Client: The target is UPF0235 protein NCS13_1_0901 from an unclassified Neochlamydia, or possibly one domain of it: MFKSNLAPIYLPIKVVLKAKKSEIAGWENDRLRIRLSAIPEKGLANDELLRLLSITLGIPKTSLQIVQGKTARLKIVRIEGLSPQTLHHILLSK

The starting design is this nanobody: QWQLVESGGGLVQAGGSLRLSCTASGRIGSLTVVGWYRQTAGNEREWVAYIIGEDIPEYADSVKGRFTISRDNAKNTVYLQMNSLKPEDTAVYYCAAMKLVLYSPRSAKNYHSWGQGTPVTVSS

How does it sit on the target?

Consultant: All structures and binding changes here are computed, not measured, and reflect how a prediction rates each variant's interface. Numbering is sequential along each chain, not an antibody scheme.

The binder's Tyr50 and Ile52 in CDR2 and Leu100 and Pro105 in CDR3 gather around target Tyr10, on a strand. Binder Leu102 reaches target Trp27 and a nearby helix. Salt bridges join binder Lys99 to target Asp30, and binder Glu58 to target Arg78.

Client: What does the first trial, I56M/Y103N, do?

Consultant: Binder Ile56 rests on target Val67, Gln68 and Ile76, while Tyr103 grazes target Ile9, Pro84 and His88. The pair is predicted to weaken binding. The variant cannot be placed reliably, so there are no new contacts to explain why.

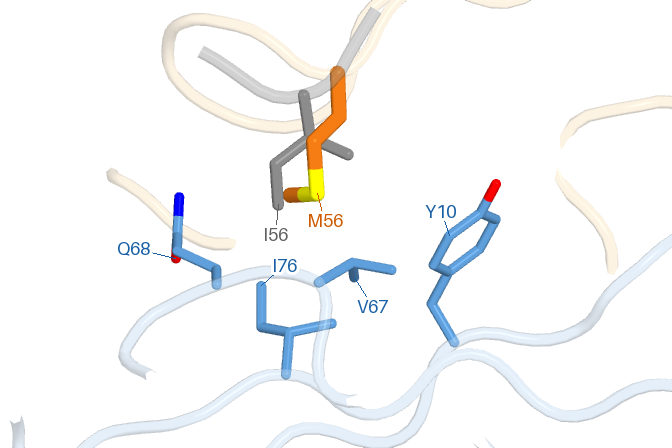
I56M is shown beside target Tyr10, Val67, Gln68 and Ile76, with the old side chain gray, the new one orange and target residues blue. The close-ups each come from a single predicted structure, whose polar contacts are dashed; the text follows the consensus of the predictions, so the two can differ.

Client: What about D55S/L100F/R106K?

Consultant: Binder Asp55 hydrogen-bonds to target Gln68, Leu100 lies against target Tyr10 and Pro12, and Arg106 meets target Ala7 and Pro8, near the similarly charged Arg78. This comes out behind the start in the prediction, with no dependable pose. A lost hydrogen bond or crowding by phenylalanine could contribute.

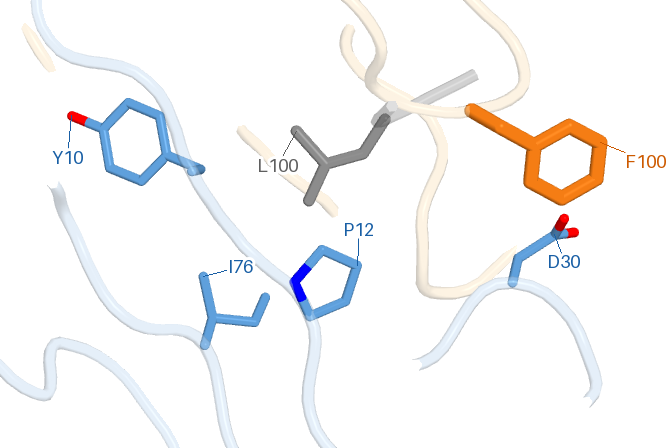
L100F is shown with the variant laid onto the earlier design's pose, beside target Tyr10, Pro12, Asp30 and Ile76.

Client: And L31Y/I56Y?

Consultant: Leu31, in the binder's CDR1, contacts target Pro12 and Arg31, and Ile56 lies on the target's strands around Val67. Predicted binding is weaker than at the start, and the placement is uncertain. One or both tyrosines may be too bulky or polar for their sites.

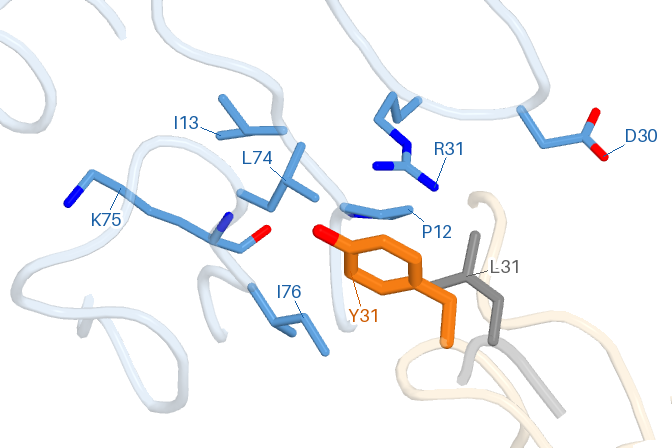
L31Y is shown among target residues including Pro12, Asp30, Arg31 and Ile76.

Client: How does V101G fare?

Consultant: Binder Val101, in CDR3, only brushes target Tyr10. The mutation is predicted to strengthen binding greatly, making this the best design so far and the base for what follows. Gly101 itself just skims target Tyr10 and Pro12, so direct contacts don't explain the gain. Glycine allows backbone shapes that valine resists, which may help its neighbors Leu100 and Leu102 settle.

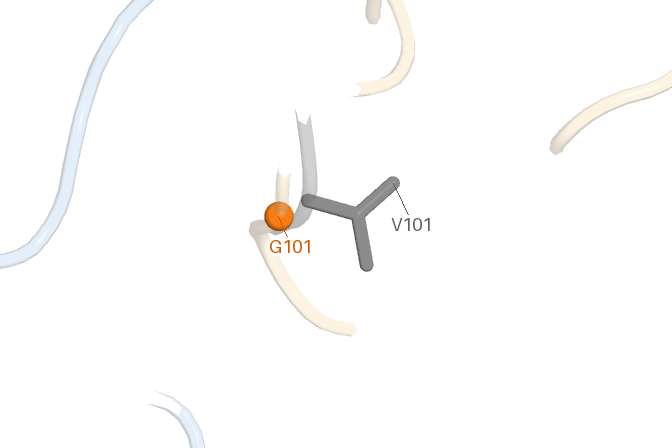
V101G is shown with no target residue close enough to draw.

Client: What happens with I28L?

Consultant: Binder Ile28, in CDR1, has no lasting contact with the target. Predicted binding stays about the same, and the mutation is not kept. Leucine makes no steady contact either, which probably explains the indifference.

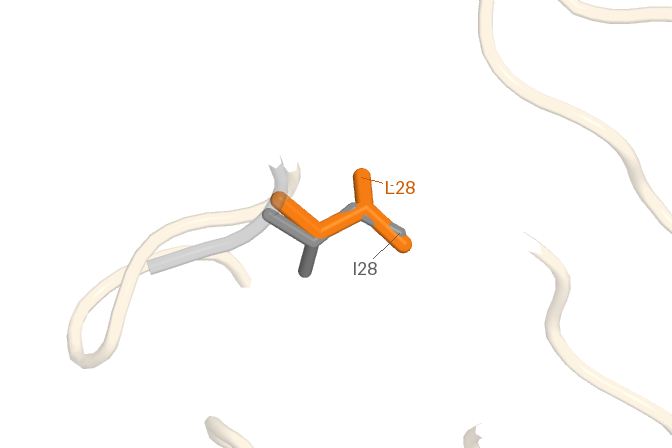
I28L is shown without any target residue in drawing range.

Client: And I56L/L100S/R106N?

Consultant: In the best design so far, Ile56 touches target Tyr10, Val67, Gln68 and Ile76, Leu100 touches target Tyr10, Pro12 and Ile76, and Arg106 touches target Ala7. The variant comes out far behind in the prediction, without a trustworthy placement. Small, polar serine would plausibly cover that hydrophobic patch poorly, though the other mutations may share the blame.

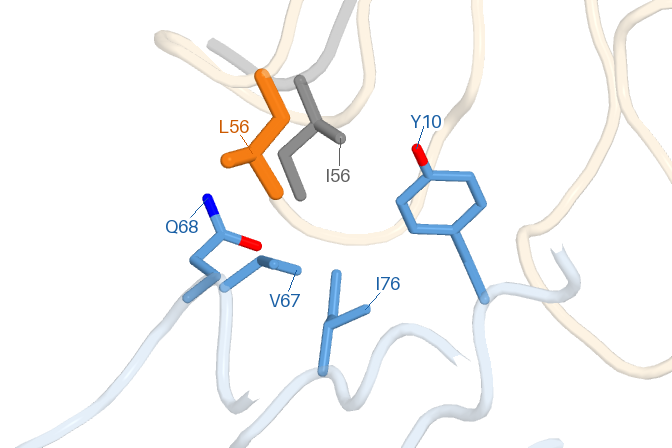
I56L is shown next to target Tyr10, Val67, Gln68 and Ile76.

Client: What does I52D do?

Consultant: Binder Ile52 presses against target Tyr10. This single mutation is predicted to weaken binding sharply. No clear pose emerges, but a likely reason is that aspartate removes hydrophobic contact and puts a charge beside the aromatic ring, where shedding water is costly.

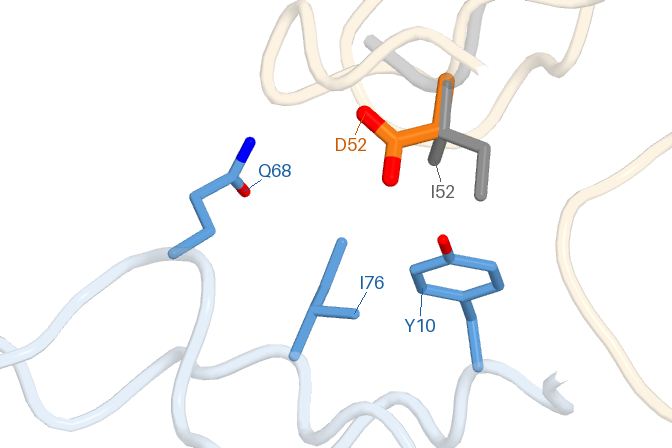
I52D is shown with the variant overlaid on the earlier design's pose, near target Tyr10, Gln68 and Ile76.

Client: How about I52V/G101L/L102I?

Consultant: Binder Ile52 sits on target Tyr10, Gly101 skims target Tyr10 and Pro12, and Leu102 nestles against target Trp27, Leu87 and His88. The prediction puts this far behind the best design so far. Val52 and Ile102 keep the same partners, and Leu101 adds only a faint touch on target Asp30, while binder Ile56 loses target Ile76. Giving up glycine's freedom would fit the V101G result, but this trial doesn't isolate it.

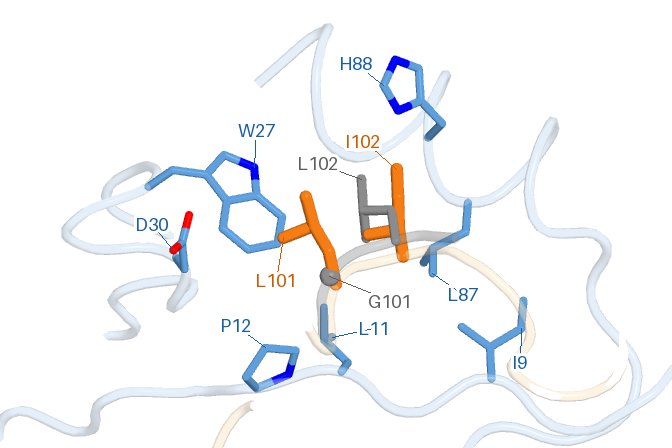
L102I and G101L are shown with target residues including Pro12, Trp27, Asp30, Leu87 and His88.

Client: And I56V/K99V?

Consultant: Binder Ile56 spans target Tyr10, Val67, Gln68 and Ile76, and Lys99 forms the salt bridge to target Asp30. Predicted binding drops steeply, and the binder's position is unresolved. Valine cannot make that bridge and offers less surface at 56, so either mutation could matter.

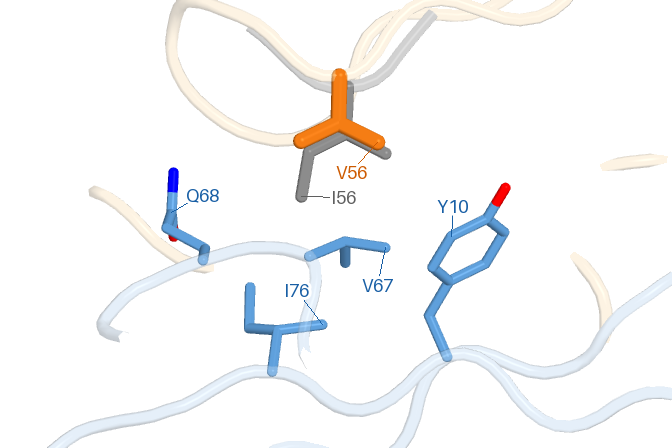
I56V is shown against target Tyr10, Val67, Gln68 and Ile76.

Client: What comes of Y50M/R106M?

Consultant: Binder Tyr50 leans on target Tyr10, and Arg106 on target Ala7. The pair comes out about level in the prediction and is not carried forward. Met50 hardly reaches target Tyr10, while Met106 contacts target Ala7 and Pro8. Both positions may be tolerant, or a loss and a gain may cancel.

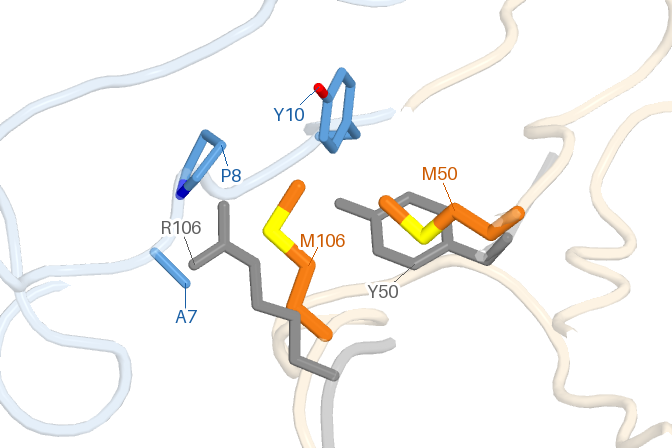
R106M and Y50M are shown with target Ala7, Pro8 and Tyr10.

Client: What about E58R/S104H?

Consultant: In the best design so far, Glu58 only lightly touches target Pro8 and Tyr10, as Ser104 does target Ala7. These mutations are predicted to weaken binding greatly, leaving no reliable pose. Since Glu58 pairs with target Arg78 in the starting design, an arginine there may be repelled. Histidine might also crowd the target's loop.

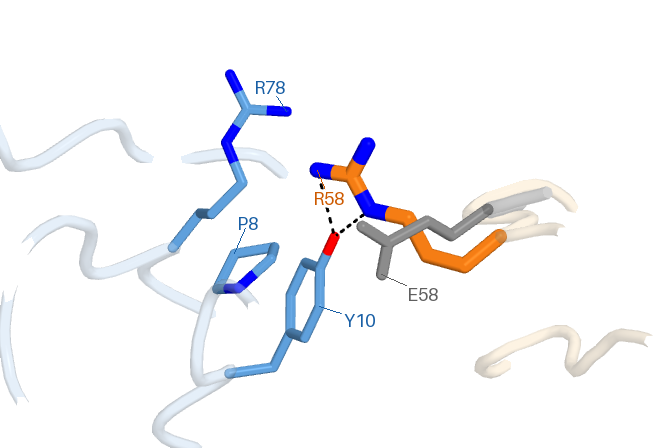
E58R is shown near target Pro8, Tyr10 and Arg78.

Client: And K99Y/R106V?

Consultant: Binder Lys99 pairs with target Asp30, and Arg106 rests on target Ala7. This variant falls far behind in the prediction and cannot be positioned with confidence. Losing the charge pair is a plausible cause, though it can't be separated from the change at 106.

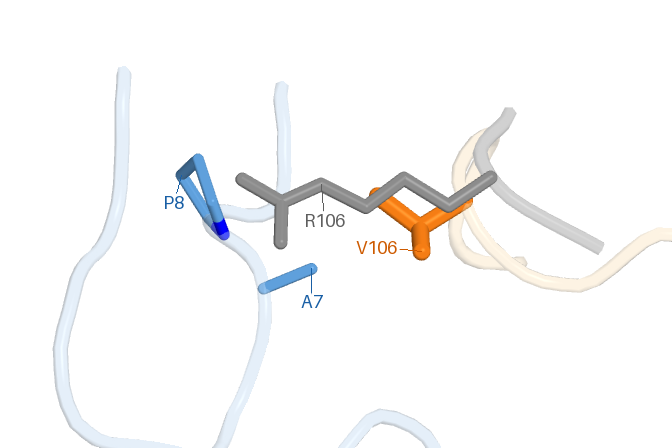
R106V is shown beside target Ala7 and Pro8.

Client: How does L100M/S107D do?

Consultant: Binder Leu100 covers target Tyr10, Pro12 and Ile76, while Ser107 makes no consistent contact. The pair is predicted to strengthen binding, and both join V101G in the best design so far. Met100 keeps the same partners, Asp107 stays free of steady contact, and target Ile76 now meets binder Ile52 instead of Ile56. Flexible methionine may fit the patch better, or the added negative charge may suit a target rich in lysine and arginine.

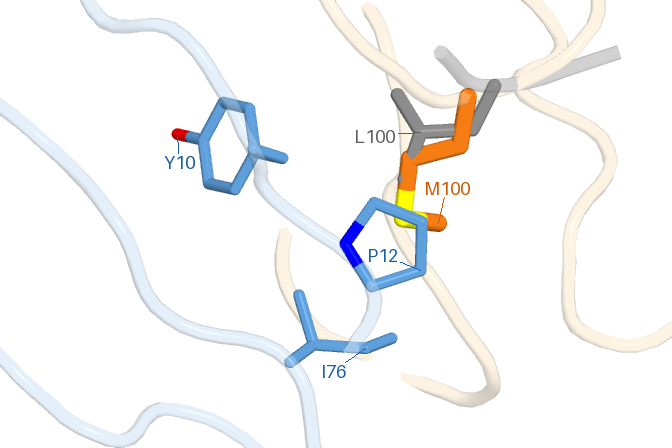
L100M is shown with target Tyr10, Pro12 and Ile76.

Client: What does K99G do?

Consultant: Binder Lys99 still lies against target Asp30 and forms the salt bridge. Predicted binding weakens, so lysine stays. Gly99 has no stable contact with the target, suggesting that the bridge and its packing matter, in line with the trials containing K99V and K99Y.

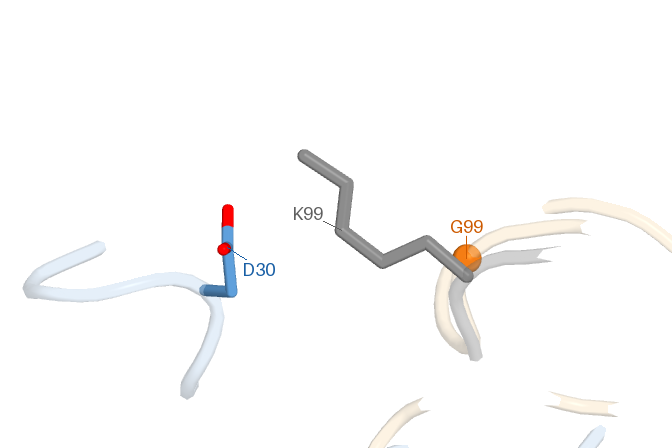
K99G is shown beside target Asp30.

Client: And L31V/L102V/R106Y?

Consultant: Binder Leu31 touches target Pro12, Asp30 and Arg31. Leu102 meets target Trp27, Leu87, His88 and Leu92, and Arg106 meets target Ala7 and Pro8, near Arg78. The trio comes out behind in the prediction. Val31 retains only target Arg31, and Tyr106 only target Ala7. Those losses may outweigh Val102 adding target Leu91 and binder Ser30 gaining a hydrogen bond to target Arg31.

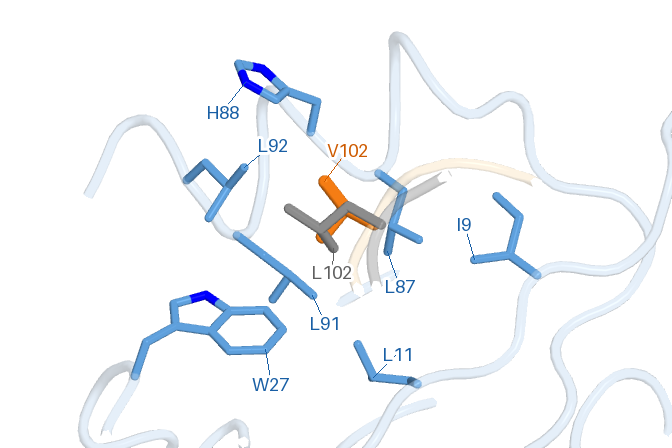
L102V is shown among target residues including Trp27, Leu87, His88, Leu91 and Leu92.

Client: What about P57T?

Consultant: Binder Pro57, in CDR2, has no persistent target contact. The prediction is essentially unchanged, so the best design so far stands. Thr57 likewise makes none, and shifts elsewhere may balance out. Binder Ile56 gains target Tyr10 and Ile76, and Leu102 gains target Leu91. Meanwhile, binder Leu31 loses target Asp30, Ile52 loses target Ile76, and Glu58 loses its hydrogen bond to target Tyr10.

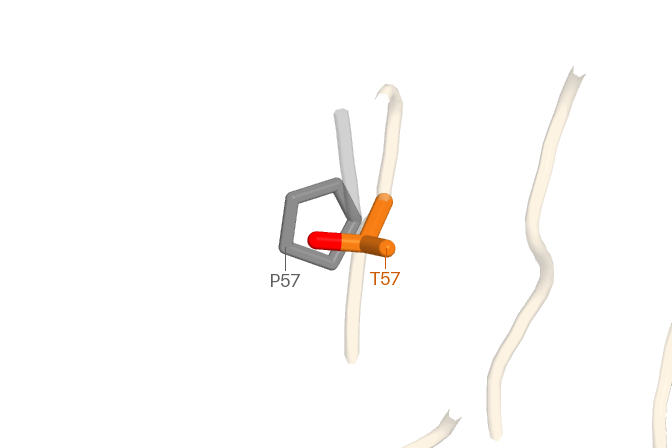
P57T is shown with no target residue near enough to include.

Client: And I28L/I56F/P57T?

Consultant: Binder Ile56 now rests only on target Val67, and Ile28 and Pro57 have no steady partners. The combination comes out ahead in the prediction, and all three are kept. Phe56 reaches target Tyr10, Val67 and Arg78, while Leu28 and Thr57 remain without steady contacts.

The ring plausibly helps by spanning more surface, since the other two mutations each changed little alone. But I56F is never tried by itself, and tyrosine here was part of a losing pair, so I wouldn't generalize to all aromatics.

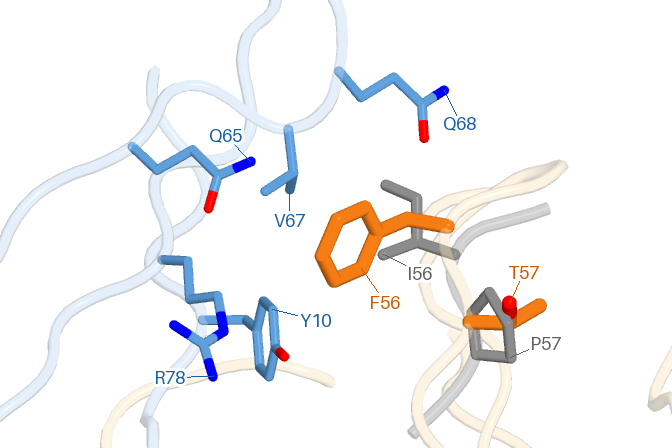
I56F and P57T are shown with target Tyr10, Gln65, Val67, Gln68 and Arg78.

Client: Which design is best overall?

Consultant: The one carrying I28L/I56F/P57T/L100M/V101G/S107D, which is far ahead of the start in the prediction and has a confidently modelled interface: QWQLVESGGGLVQAGGSLRLSCTASGRLGSLTVVGWYRQTAGNEREWVAYIIGEDFTEYADSVKGRFTISRDNAKNTVYLQMNSLKPEDTAVYYCAAMKMGLYSPRDAKNYHSWGQGTPVTVSS

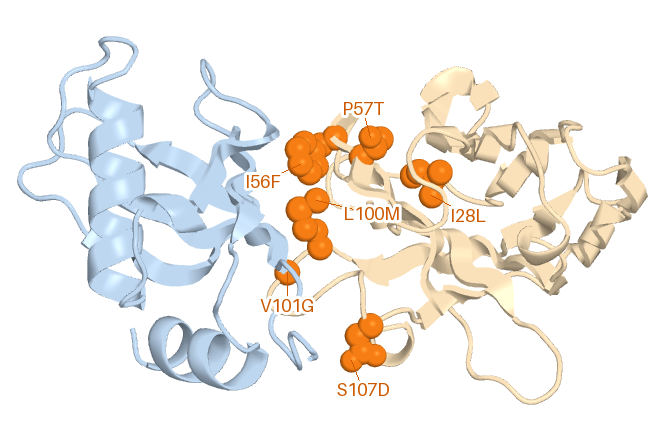
The whole final complex is shown with the target pale blue, the binder pale orange and side chains that differ from the start as orange spheres.

Client: So what does this target want from a binder?

Consultant: The predictions favor hydrophobic cover around target Tyr10, supplied by binder Ile52, Phe56 and Met100 alongside Tyr50 and Pro105. They favor glycine at binder position 101, next to a leucine at 102 that reaches target Trp27 and the helix, and they retain binder Leu31 against target Pro12 and Arg31. The preferred charges are complementary: binder Lys99 facing target Asp30 and, less certainly, Glu58 facing target Arg78. Binder positions 28 and 57 tolerate the swaps tried.

They argue most directly against aspartate at 52, valine in place of glycine at 101, and removing the lysine at 99. Serine at 100, leucine at 101 and arginine at 58 also look unfavorable, though that evidence comes only from combined mutations.